# Substitutions in a minibinder against a Clostridium transposase family protein

The target was a transposase family protein from Clostridium.

Target sequence: MPLDFNFIENLIGLQDIKVRSLNVNNGVVEIYAESKTHSAICPKCNKTTYKVHDHREQSYEHLPIWNKVTIIHLKICRYVCECDLNHPFDETFCFIRKYQPHTIPFEKFVFKLTCKKHYKECG

Starting minibinder: QKYKSPQEFFGDFIEKLAENFASPEGKAYLVPTKNGSIPIIVSKDSVNIFLGEPEELLKKYPVTASPEEIERMRKFMEEMAEEFERFKKELEKQ

Modelled complex:
Amino acid sequence: MPLDFNFIENLIGLQDIKVRSLNVNNGVVEIYAESKTHSAICPKCNKTTYKVHDHREQSYEHLPIWNKVTIIHLKICRYVCECDLNHPFDETFCFIRKYQPHTIPFEKFVFKLTCKKHYKECG
Amino acid sequence: QKYKSPQEFFGDFIEKLAENFASPEGKAYLVPTKNGSIPIIVSKDSVNIFLGEPEELLKKYPVTASPEEIERMRKFMEEMAEEFERFKKELEKQ
Repeated sequence: MPLDFNFIENLIGLQDIKVRSLNVNNGVVEIYAESKTHSAICPKCNKTTYKVHDHREQSYEHLPIWNKVTIIHLKICRYVCECDLNHPFDETFCFIRKYQPHTIPFEKFVFKLTCKKHYKECG
Repeated sequence: QKYKSPQEFFGDFIEKLAENFASPEGKAYLVPTKNGSIPIIVSKDSVNIFLGEPEELLKKYPVTASPEEIERMRKFMEEMAEEFERFKKELEKQ
């Protein structure tokens, strides 16, 4: 039975993404991912739209995988809704904050390291 | 046991891909699986595994591995899959 690459999504520990490719380059793990749903909820009318206007890539540092720096290259689509065809909007992901260079789990990991360093200095 | 975590297994898998299938300029494999073919590009410094639709990717990265090299990769992938299943069973016992 061939190796099941679904475990890669489990290694990342992020919800509702599909991994498009995995690159390991010079000791850095790079993962290209996108939304599984291929849809977005319009912020004005709350209807679901499947109409992609355009897309861009944003990169986020994530939790290390086997002690290697891990970067998520996320395809972020802008969608357009029939209620306002002239104002595309970005899809959102629960594990990132817009305009931040790190995933939320990475931010929690850094907090944990700060607490660990503090304990070592106090202990 | 050989692996303490799925991450460690994954690291070993990637290292073995690089060691056994790399070429200096990169070599492109189209590895058949039950659920379709997986493009894999391996060079000395990188391993790229593509899990999406292969048709457009193959225009950009044509297969350069020979049929014999692809069969070696397929067998390697089967061996790694069997090892991963054994590893998963070991974790369930603990």

All structures and effects on binding described here were computed, and none has been tested by experiment.

## Mutant 1: p.Ile14Trp

In the starting design, the first parent, Ile14 of helix 1 rested against target Val24. Replacing it with tryptophan was predicted to diminish binding. The larger ring reached target Leu22 and Trp66 as well as Val24, but the binder shifted. Its Phe10 traded target Leu11 and Leu22 for Pro2, and its Phe13 lost target Phe5. The added bulk probably cost the neighbors more than it gained, and the parent was kept.

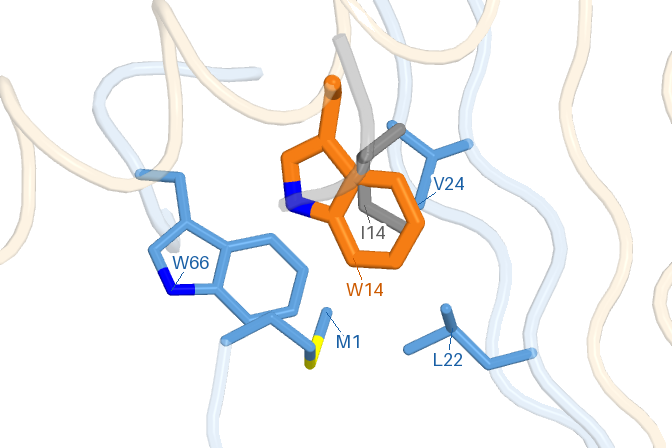
Close-up of p.Ile14Trp with target Leu22, Val24 and Trp66, showing the old side chain in gray, the new one in orange and target residues in blue. These views use one predicted model apiece and draw its polar contacts as dashes; only those that persist from model to model count as bonds in the text.

## Mutant 2: p.Asn48Ala + p.Leu51Gln

On binder strand 3, Asn48 hydrogen-bonded to target Asn23, while Leu51 lay against target Phe5 and Val19 and paired with the backbone of Arg20. The double substitution was predicted to impair binding. Ala48 lost the hydrogen bond. Gln51 kept the Phe5 and Arg20 contacts and bonded to target Glu9 and the Val19 backbone, but binder Phe13 left Phe5. The new polar bonds may not have repaid these losses.

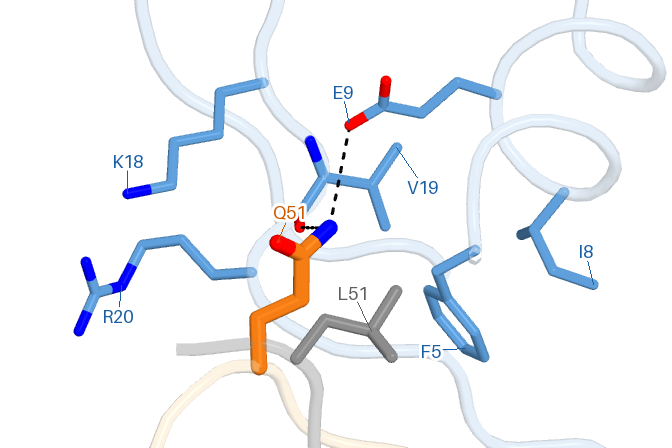
The p.Leu51Gln site beside target Phe5, Glu9, Val19 and Arg20.

## Mutant 3: p.Ile14Gln

Glutamine replaced binder Ile14, the residue touching target Val24. This alone was predicted to destabilize the complex severely, and the binder could not be placed reliably. An amide gives up favorable bonds to water when buried, so it was probably a poor partner for the nonpolar valine.

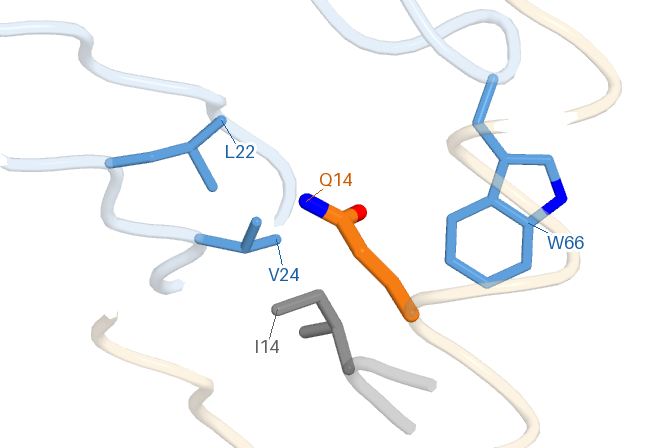
The p.Ile14Gln site near target Leu22, Val24 and Trp66.

## Mutant 4: p.Phe13Arg + p.Leu51Phe

Binder Phe13, in helix 1, contacted target Leu3 and Phe5, and binder Leu51 contacted target Phe5 and Val19. Changing them to arginine and phenylalanine was predicted to be harmless but no improvement, so the parent stayed. Arg13 had no lasting contact, whereas Phe51 spread across target Phe5 and Val19 through Leu22. The binder moved, its Phe10 leaving target Leu11 and Leu22. Broader packing at position 51 may have offset the losses along the helix.

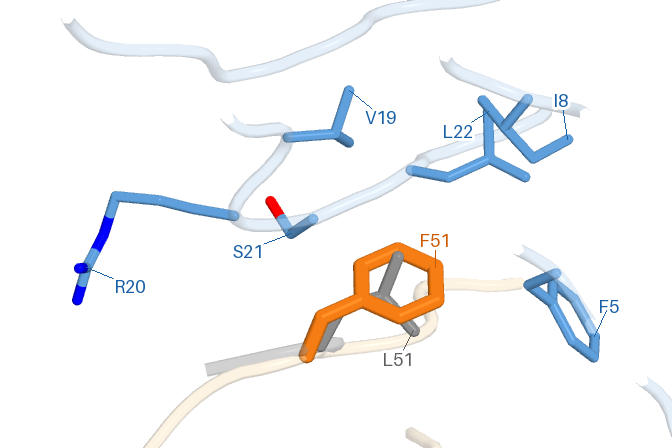
View of p.Leu51Phe with target Phe5 and Val19 through Leu22.

## Mutant 5: p.Ile14Gly + p.Val47Met

Both binder positions met target Val24, Ile14 through its side chain and Val47, on strand 3, through a backbone hydrogen bond. Introducing glycine and methionine was predicted to be harmful, and no dependable arrangement emerged. Glycine removes side-chain packing and tends to loosen helices, although the longer methionine could also have contributed.

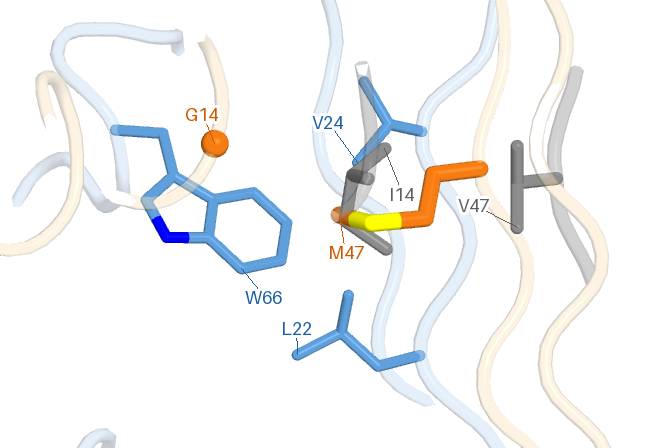
The p.Ile14Gly + p.Val47Met sites around target Leu22, Val24 and Trp66.

## Mutant 6: p.Phe10Lys + p.Leu51Asp

Phe10 of binder helix 1 nestled among target Phe7, Ile8, Leu11, Leu22 and Trp66, and binder Leu51 covered target Phe5 and Val19. Lysine and aspartate in their places were predicted to diminish binding sharply. The binding mode became uncertain, plausibly because charged groups would have had to shed water to sit on these hydrophobic patches.

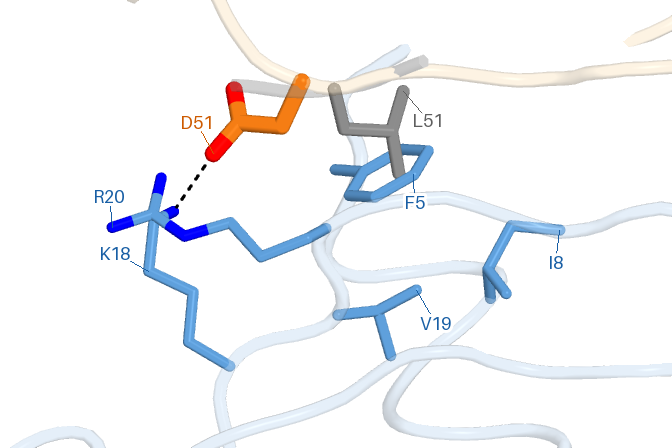
View of p.Leu51Asp with target Phe5, Ile8, Val19 and Arg20.

## Mutant 7: p.Ile49Asn + p.Phe50Leu

In binder strand 3, Ile49 touched target Phe5 and bonded to the backbone of target Leu22, while its neighbor Phe50 leaned on target Ser21. The asparagine and leucine pair was predicted to destabilize the complex. New contacts could not be assigned with confidence. A polar group facing Phe5 was a likely liability, though its effect could not be separated from the loss of the ring.

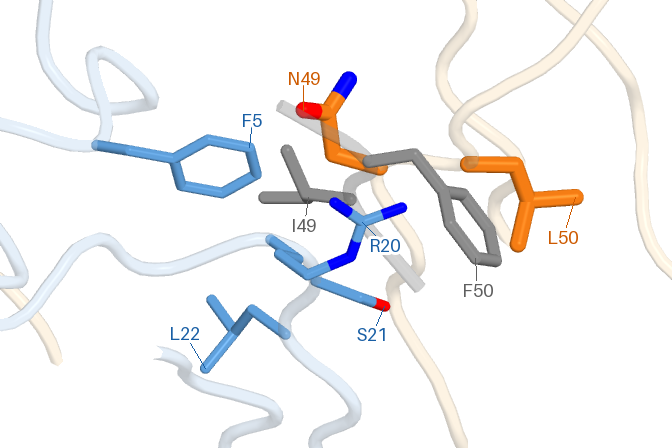
The p.Ile49Asn + p.Phe50Leu sites opposite target Phe5, Ser21 and Leu22.

## Mutant 8: p.Gln7Thr + p.Ile14Asp

Threonine replaced Gln7 of binder helix 1, which lay against target Leu11, Ile65 and Trp66, and aspartate replaced Ile14 beside target Val24. Together they were predicted to be very harmful, leaving no trustworthy bound model. As glutamine at position 14 had already fared badly, a charge there was the likelier cause.

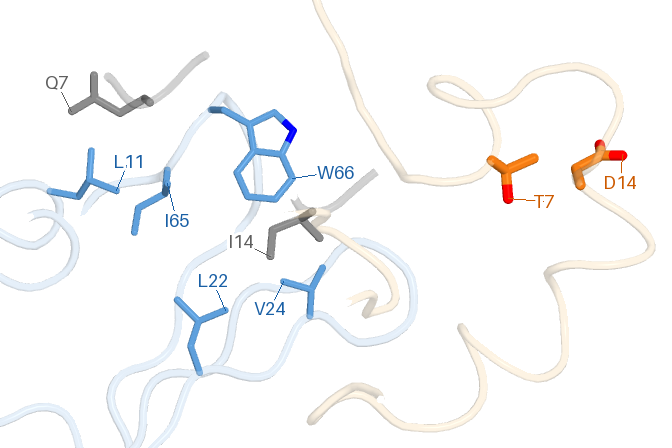
The p.Gln7Thr + p.Ile14Asp mutant laid onto the parent's pose, with target Leu11, Val24, Ile65 and Trp66.

## Mutant 9: p.Met80Phe + p.Phe84Tyr

In binder helix 3, Met80 only grazed target Leu3, while Phe84 contacted target Leu3 and Phe7. These aromatic substitutions were predicted to leave binding essentially unchanged and were not retained. Phe80 settled against Leu3, as did binder Phe10, but Tyr84 lost steady contact. Gains and losses around the same target leucine may have cancelled.

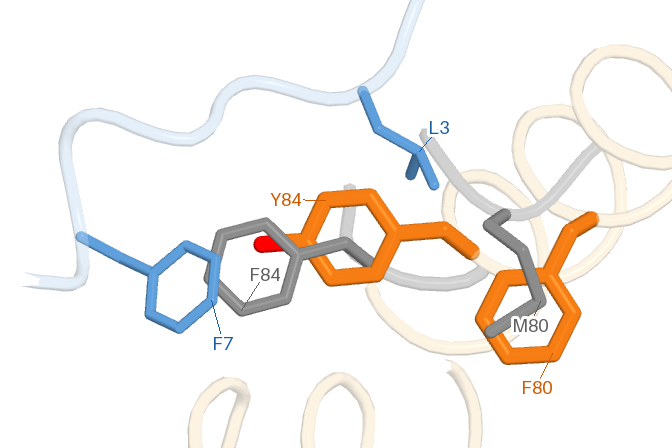
View of p.Met80Phe + p.Phe84Tyr with target Leu3 and Phe7.

## Mutant 10: p.Gly11Tyr + p.Phe13Lys

Binder Gly11, in helix 1, made only marginal contact with target Trp66, and binder Phe13 covered target Leu3 and Phe5. Substituting tyrosine and lysine was predicted to impair binding, with the binder's position left unresolved. Either the lost aromatic packing or crowding by the tyrosine could have been responsible.

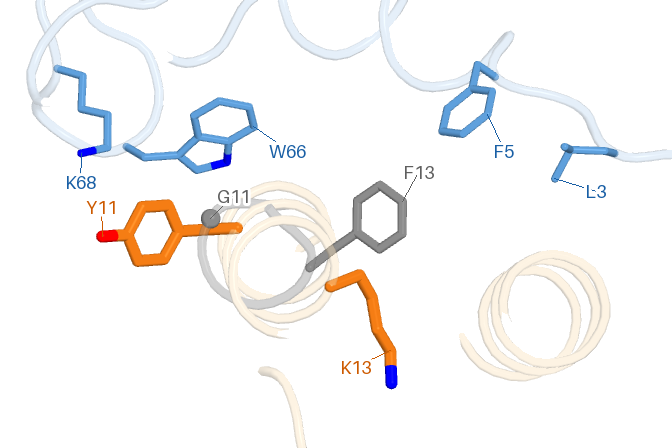
The p.Gly11Tyr + p.Phe13Lys sites near target Leu3, Phe5 and Trp66.

## Mutant 11: p.Phe13Lys + p.Met77Gln

Here lysine at binder position 13 came with glutamine in place of Met77 on helix 3. Both original residues pressed against target Leu3 and Phe5. The combination was predicted to destabilize the complex greatly, and it yielded no convincing placement. Unlike mutant 4, it removed nonpolar cover from this patch without adding any nearby, which may explain the difference.

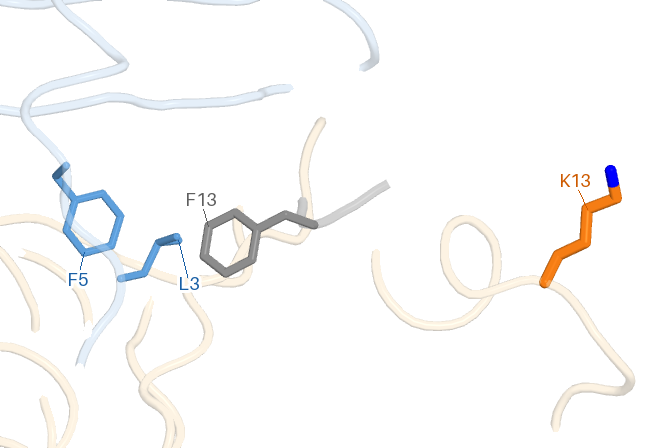
The p.Phe13Lys substitution superimposed on the parent's pose, beside target Leu3 and Phe5.

## Mutant 12: p.Phe9Tyr + p.Ile49Thr

Phe9 of binder helix 1 had no consistent target partner, whereas binder Ile49 engaged target Phe5 and the Leu22 backbone. Tyrosine and threonine were predicted to diminish binding, and the interface was too uncertain to read. Threonine keeps the branching of isoleucine but is smaller and more polar, hinting that a strand-friendly shape alone was insufficient.

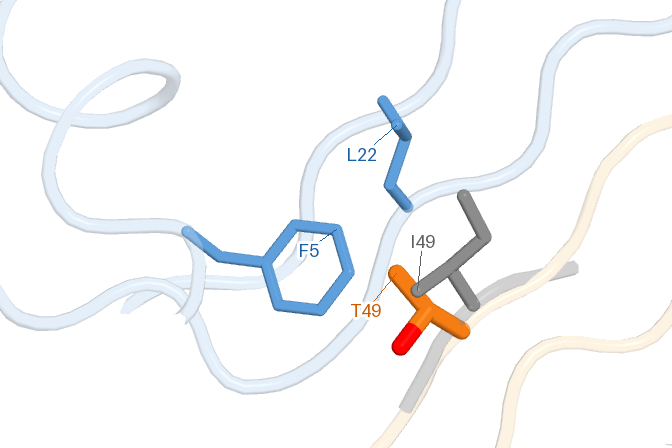
Close-up of p.Ile49Thr with target Phe5 and Leu22.

## Mutant 13: p.Gln7Glu + p.Asp45Asn

Binder Gln7, against target Leu11, Ile65 and Trp66, became glutamate. Binder Asp45, a loop residue bonded backbone to backbone with target Asn26, became asparagine. The pair was predicted to boost binding strongly, and this mutant became the parent.

Glu7 retained only the Leu11 contact, and Asn45 merely brushed target Val24 through Asn26. Elsewhere, binder Phe9 reached target Phe7, and binder Ser46 hydrogen-bonded to target Asn23. Relocating a negative charge may have helped, but the contacts did not account for so large a gain, and neither substitution was tried alone.

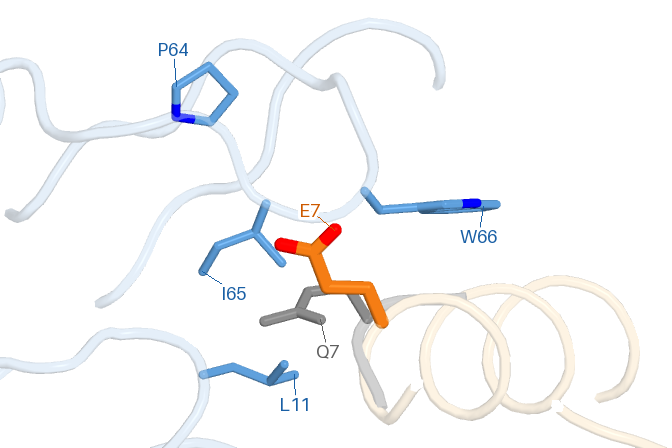
The p.Gln7Glu site near target Leu11, Ile65 and Trp66.

## Mutant 14: p.Arg74Lys

Arg74, in helix 3 of the new parent, made no persistent contact with the target. Exchanging it for lysine was predicted to be helpful, and the substitution was carried forward. Lys74 also stayed clear of the target. However, binder loop residue Thr33 met target Phe5, and binder Lys34 touched target Asp4 and formed a backbone bond with Leu3, while binder Ser46 lost its bond to target Asn23. Any benefit was presumably indirect.

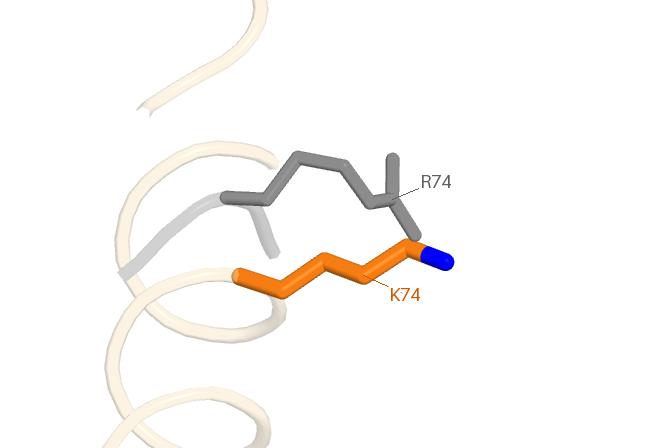
Close-up of p.Arg74Lys, with no target residue near enough to be drawn.

## Mutant 15: p.Gln1His + p.Ile38Gln

The binder's terminal Gln1 had no stable target contact, while Ile38 on its strand 2 rested on target Phe5. Histidine and glutamine were predicted to improve binding, and both joined the parent. Gln38 hardly reached Phe5, but binder Val31 and Ile40 now met that ring. Binder Phe10 gained target Leu3, and binder Ala81 lost target Pro2. Repacking around Phe5 may have supplied the gain, though neither substitution could be credited individually.

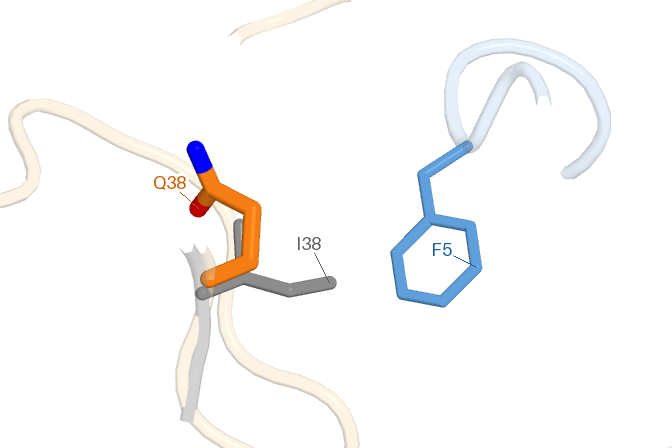
The p.Ile38Gln site beside target Phe5.

## Mutant 16: p.Val47Ala + p.Ile49Leu

Binder Val47 and Ile49 paired with the backbones of target Val24 and Leu22, and Ile49 also touched target Phe5. Alanine and leucine were predicted to impair binding severely, with no credible bound geometry. Both are nonpolar, but neither branches at the beta carbon, a feature that favors strands. Shape therefore seemed to matter here alongside hydrophobicity.

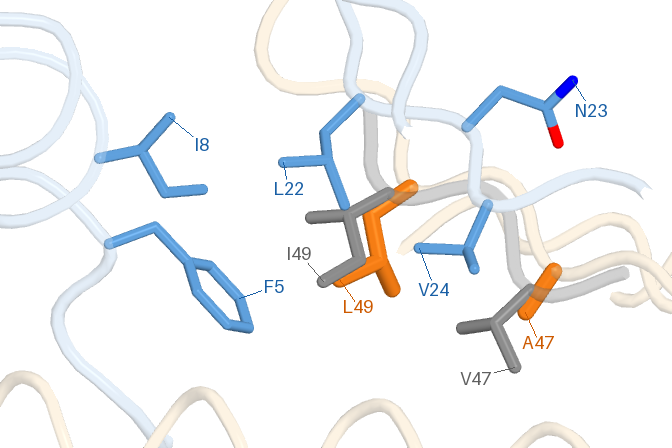
View of p.Val47Ala + p.Ile49Leu with target Phe5, Leu22 and Val24.

## Mutant 17: p.Asn48Asp + p.Ala81Asn

In this parent, Asn48 lay against target Asn23, and Ala81 of helix 3 against target Leu3. Converting them to aspartate and asparagine was predicted to be harmful. Asp48 kept its partner, while Asn81 touched target Pro2 instead. Binder Lys34 gained a salt bridge to target Asp4, but binder Val31 and Ile40 lost target Phe5, a loss that perhaps outweighed the new ion pair.

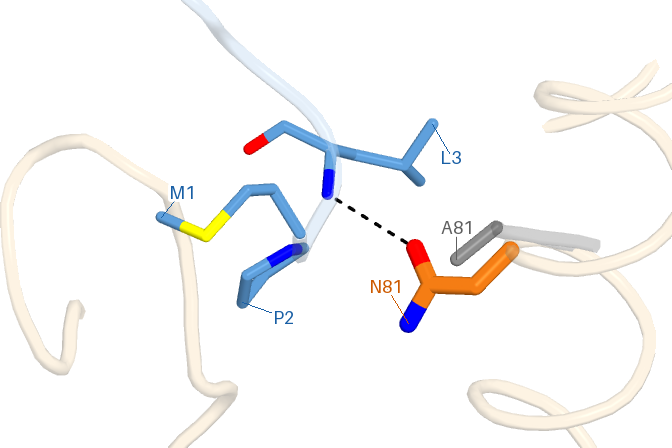
The p.Ala81Asn site near target Met1, Pro2 and Leu3.

## Mutant 18: p.Met77Arg + p.Glu85Lys

On binder helix 3, Met77 now only skimmed target Leu3 and Phe5, and Glu85 scarcely reached target Met1. Making both positively charged was predicted to destabilize the complex markedly. Neither new side chain held a contact, and binder Val31, Thr33 and Ile40 all lost Phe5. Charge at the rim may have disturbed the neighboring hydrophobic cluster.

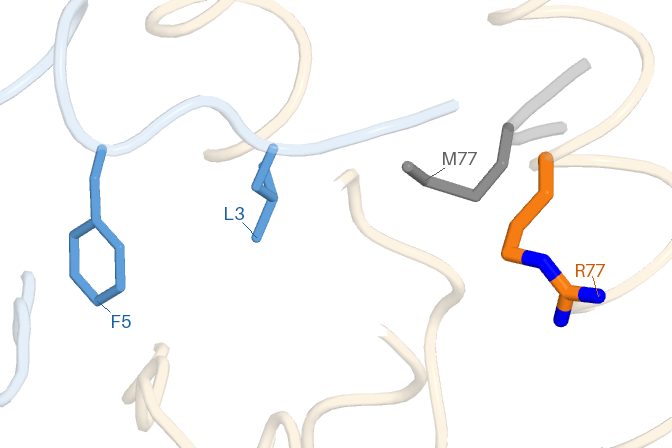
Close-up of p.Met77Arg with target Leu3 and Phe5.

## Mutant 19: p.Ser46Asn + p.Ile49Glu

Along binder strand 3, Ser46 touched target Asn25, and Ile49 met target Phe5 and the Leu22 backbone. Asparagine and glutamate were predicted to diminish binding greatly, and the binder found no well-defined position. Burying a carboxylate beside Phe5 was the probable difficulty, in keeping with the other polar replacements at position 49.

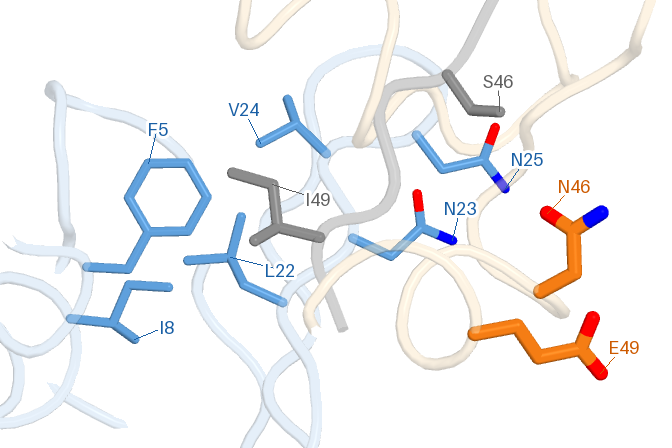
The p.Ser46Asn + p.Ile49Glu mutant overlaid on the parent's pose, with target Phe5, Leu22 and Asn25.

## The final design and what the target favored

The best design was mutant 15, carrying p.Gln1His + p.Gln7Glu + p.Ile38Gln + p.Asp45Asn + p.Arg74Lys. Together these were predicted to improve binding greatly over the start, and the interface was modeled with confidence.

Final minibinder: HKYKSPEEFFGDFIEKLAENFASPEGKAYLVPTKNGSQPIIVSKNSVNIFLGEPEELLKKYPVTASPEEIERMKKFMEEMAEEFERFKKELEKQ

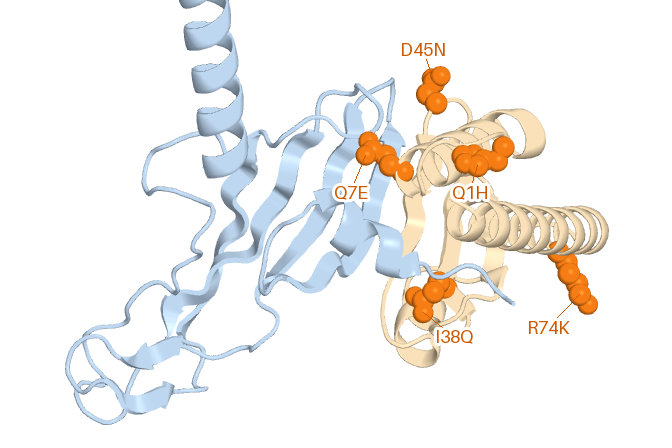
The whole final complex, with the target in pale blue, the binder in pale orange and side chains that differ from the start as orange spheres.

The predictions favored a binder that paired with the target's strand and its adjoining loop, with backbone bonds from binder Asn45, Val47, Ile49 and Leu51 to target Asn26, Val24, Leu22 and Arg20, respectively. Beta-branched nonpolar residues appeared best at binder positions 47 and 49, and leucine or phenylalanine at 51, although this evidence came from paired substitutions.

They also favored hydrophobic cover for target Leu3, Phe5 and Phe7. Binder Phe13, Val31, Thr33, Ile40, Ile49 and Leu51 surrounded Phe5. Binder Phe9, Phe10, Phe13, Ala81 and Phe84 covered Leu3, with Phe10 also reaching Phe7. At binder position 14, facing target Val24 and Trp66, isoleucine outperformed every alternative tried. Among polar residues, the models preferred binder Glu7 together with Asn45, His1 together with Gln38, and Lys74. In the final complex, Glu7 lay against target Leu11 and Trp66 and hydrogen-bonded to the latter.

The predictions argued against bulk or polarity at binder position 14, polar groups at 49, and combinations that put charge at 10, 51 or 77. Replacing binder Phe13 was tolerated only alongside a larger hydrophobic residue at 51. Overall, they favored preserving the strand pairing and the enclosure of target Phe5 over adding an isolated hydrogen bond or salt bridge.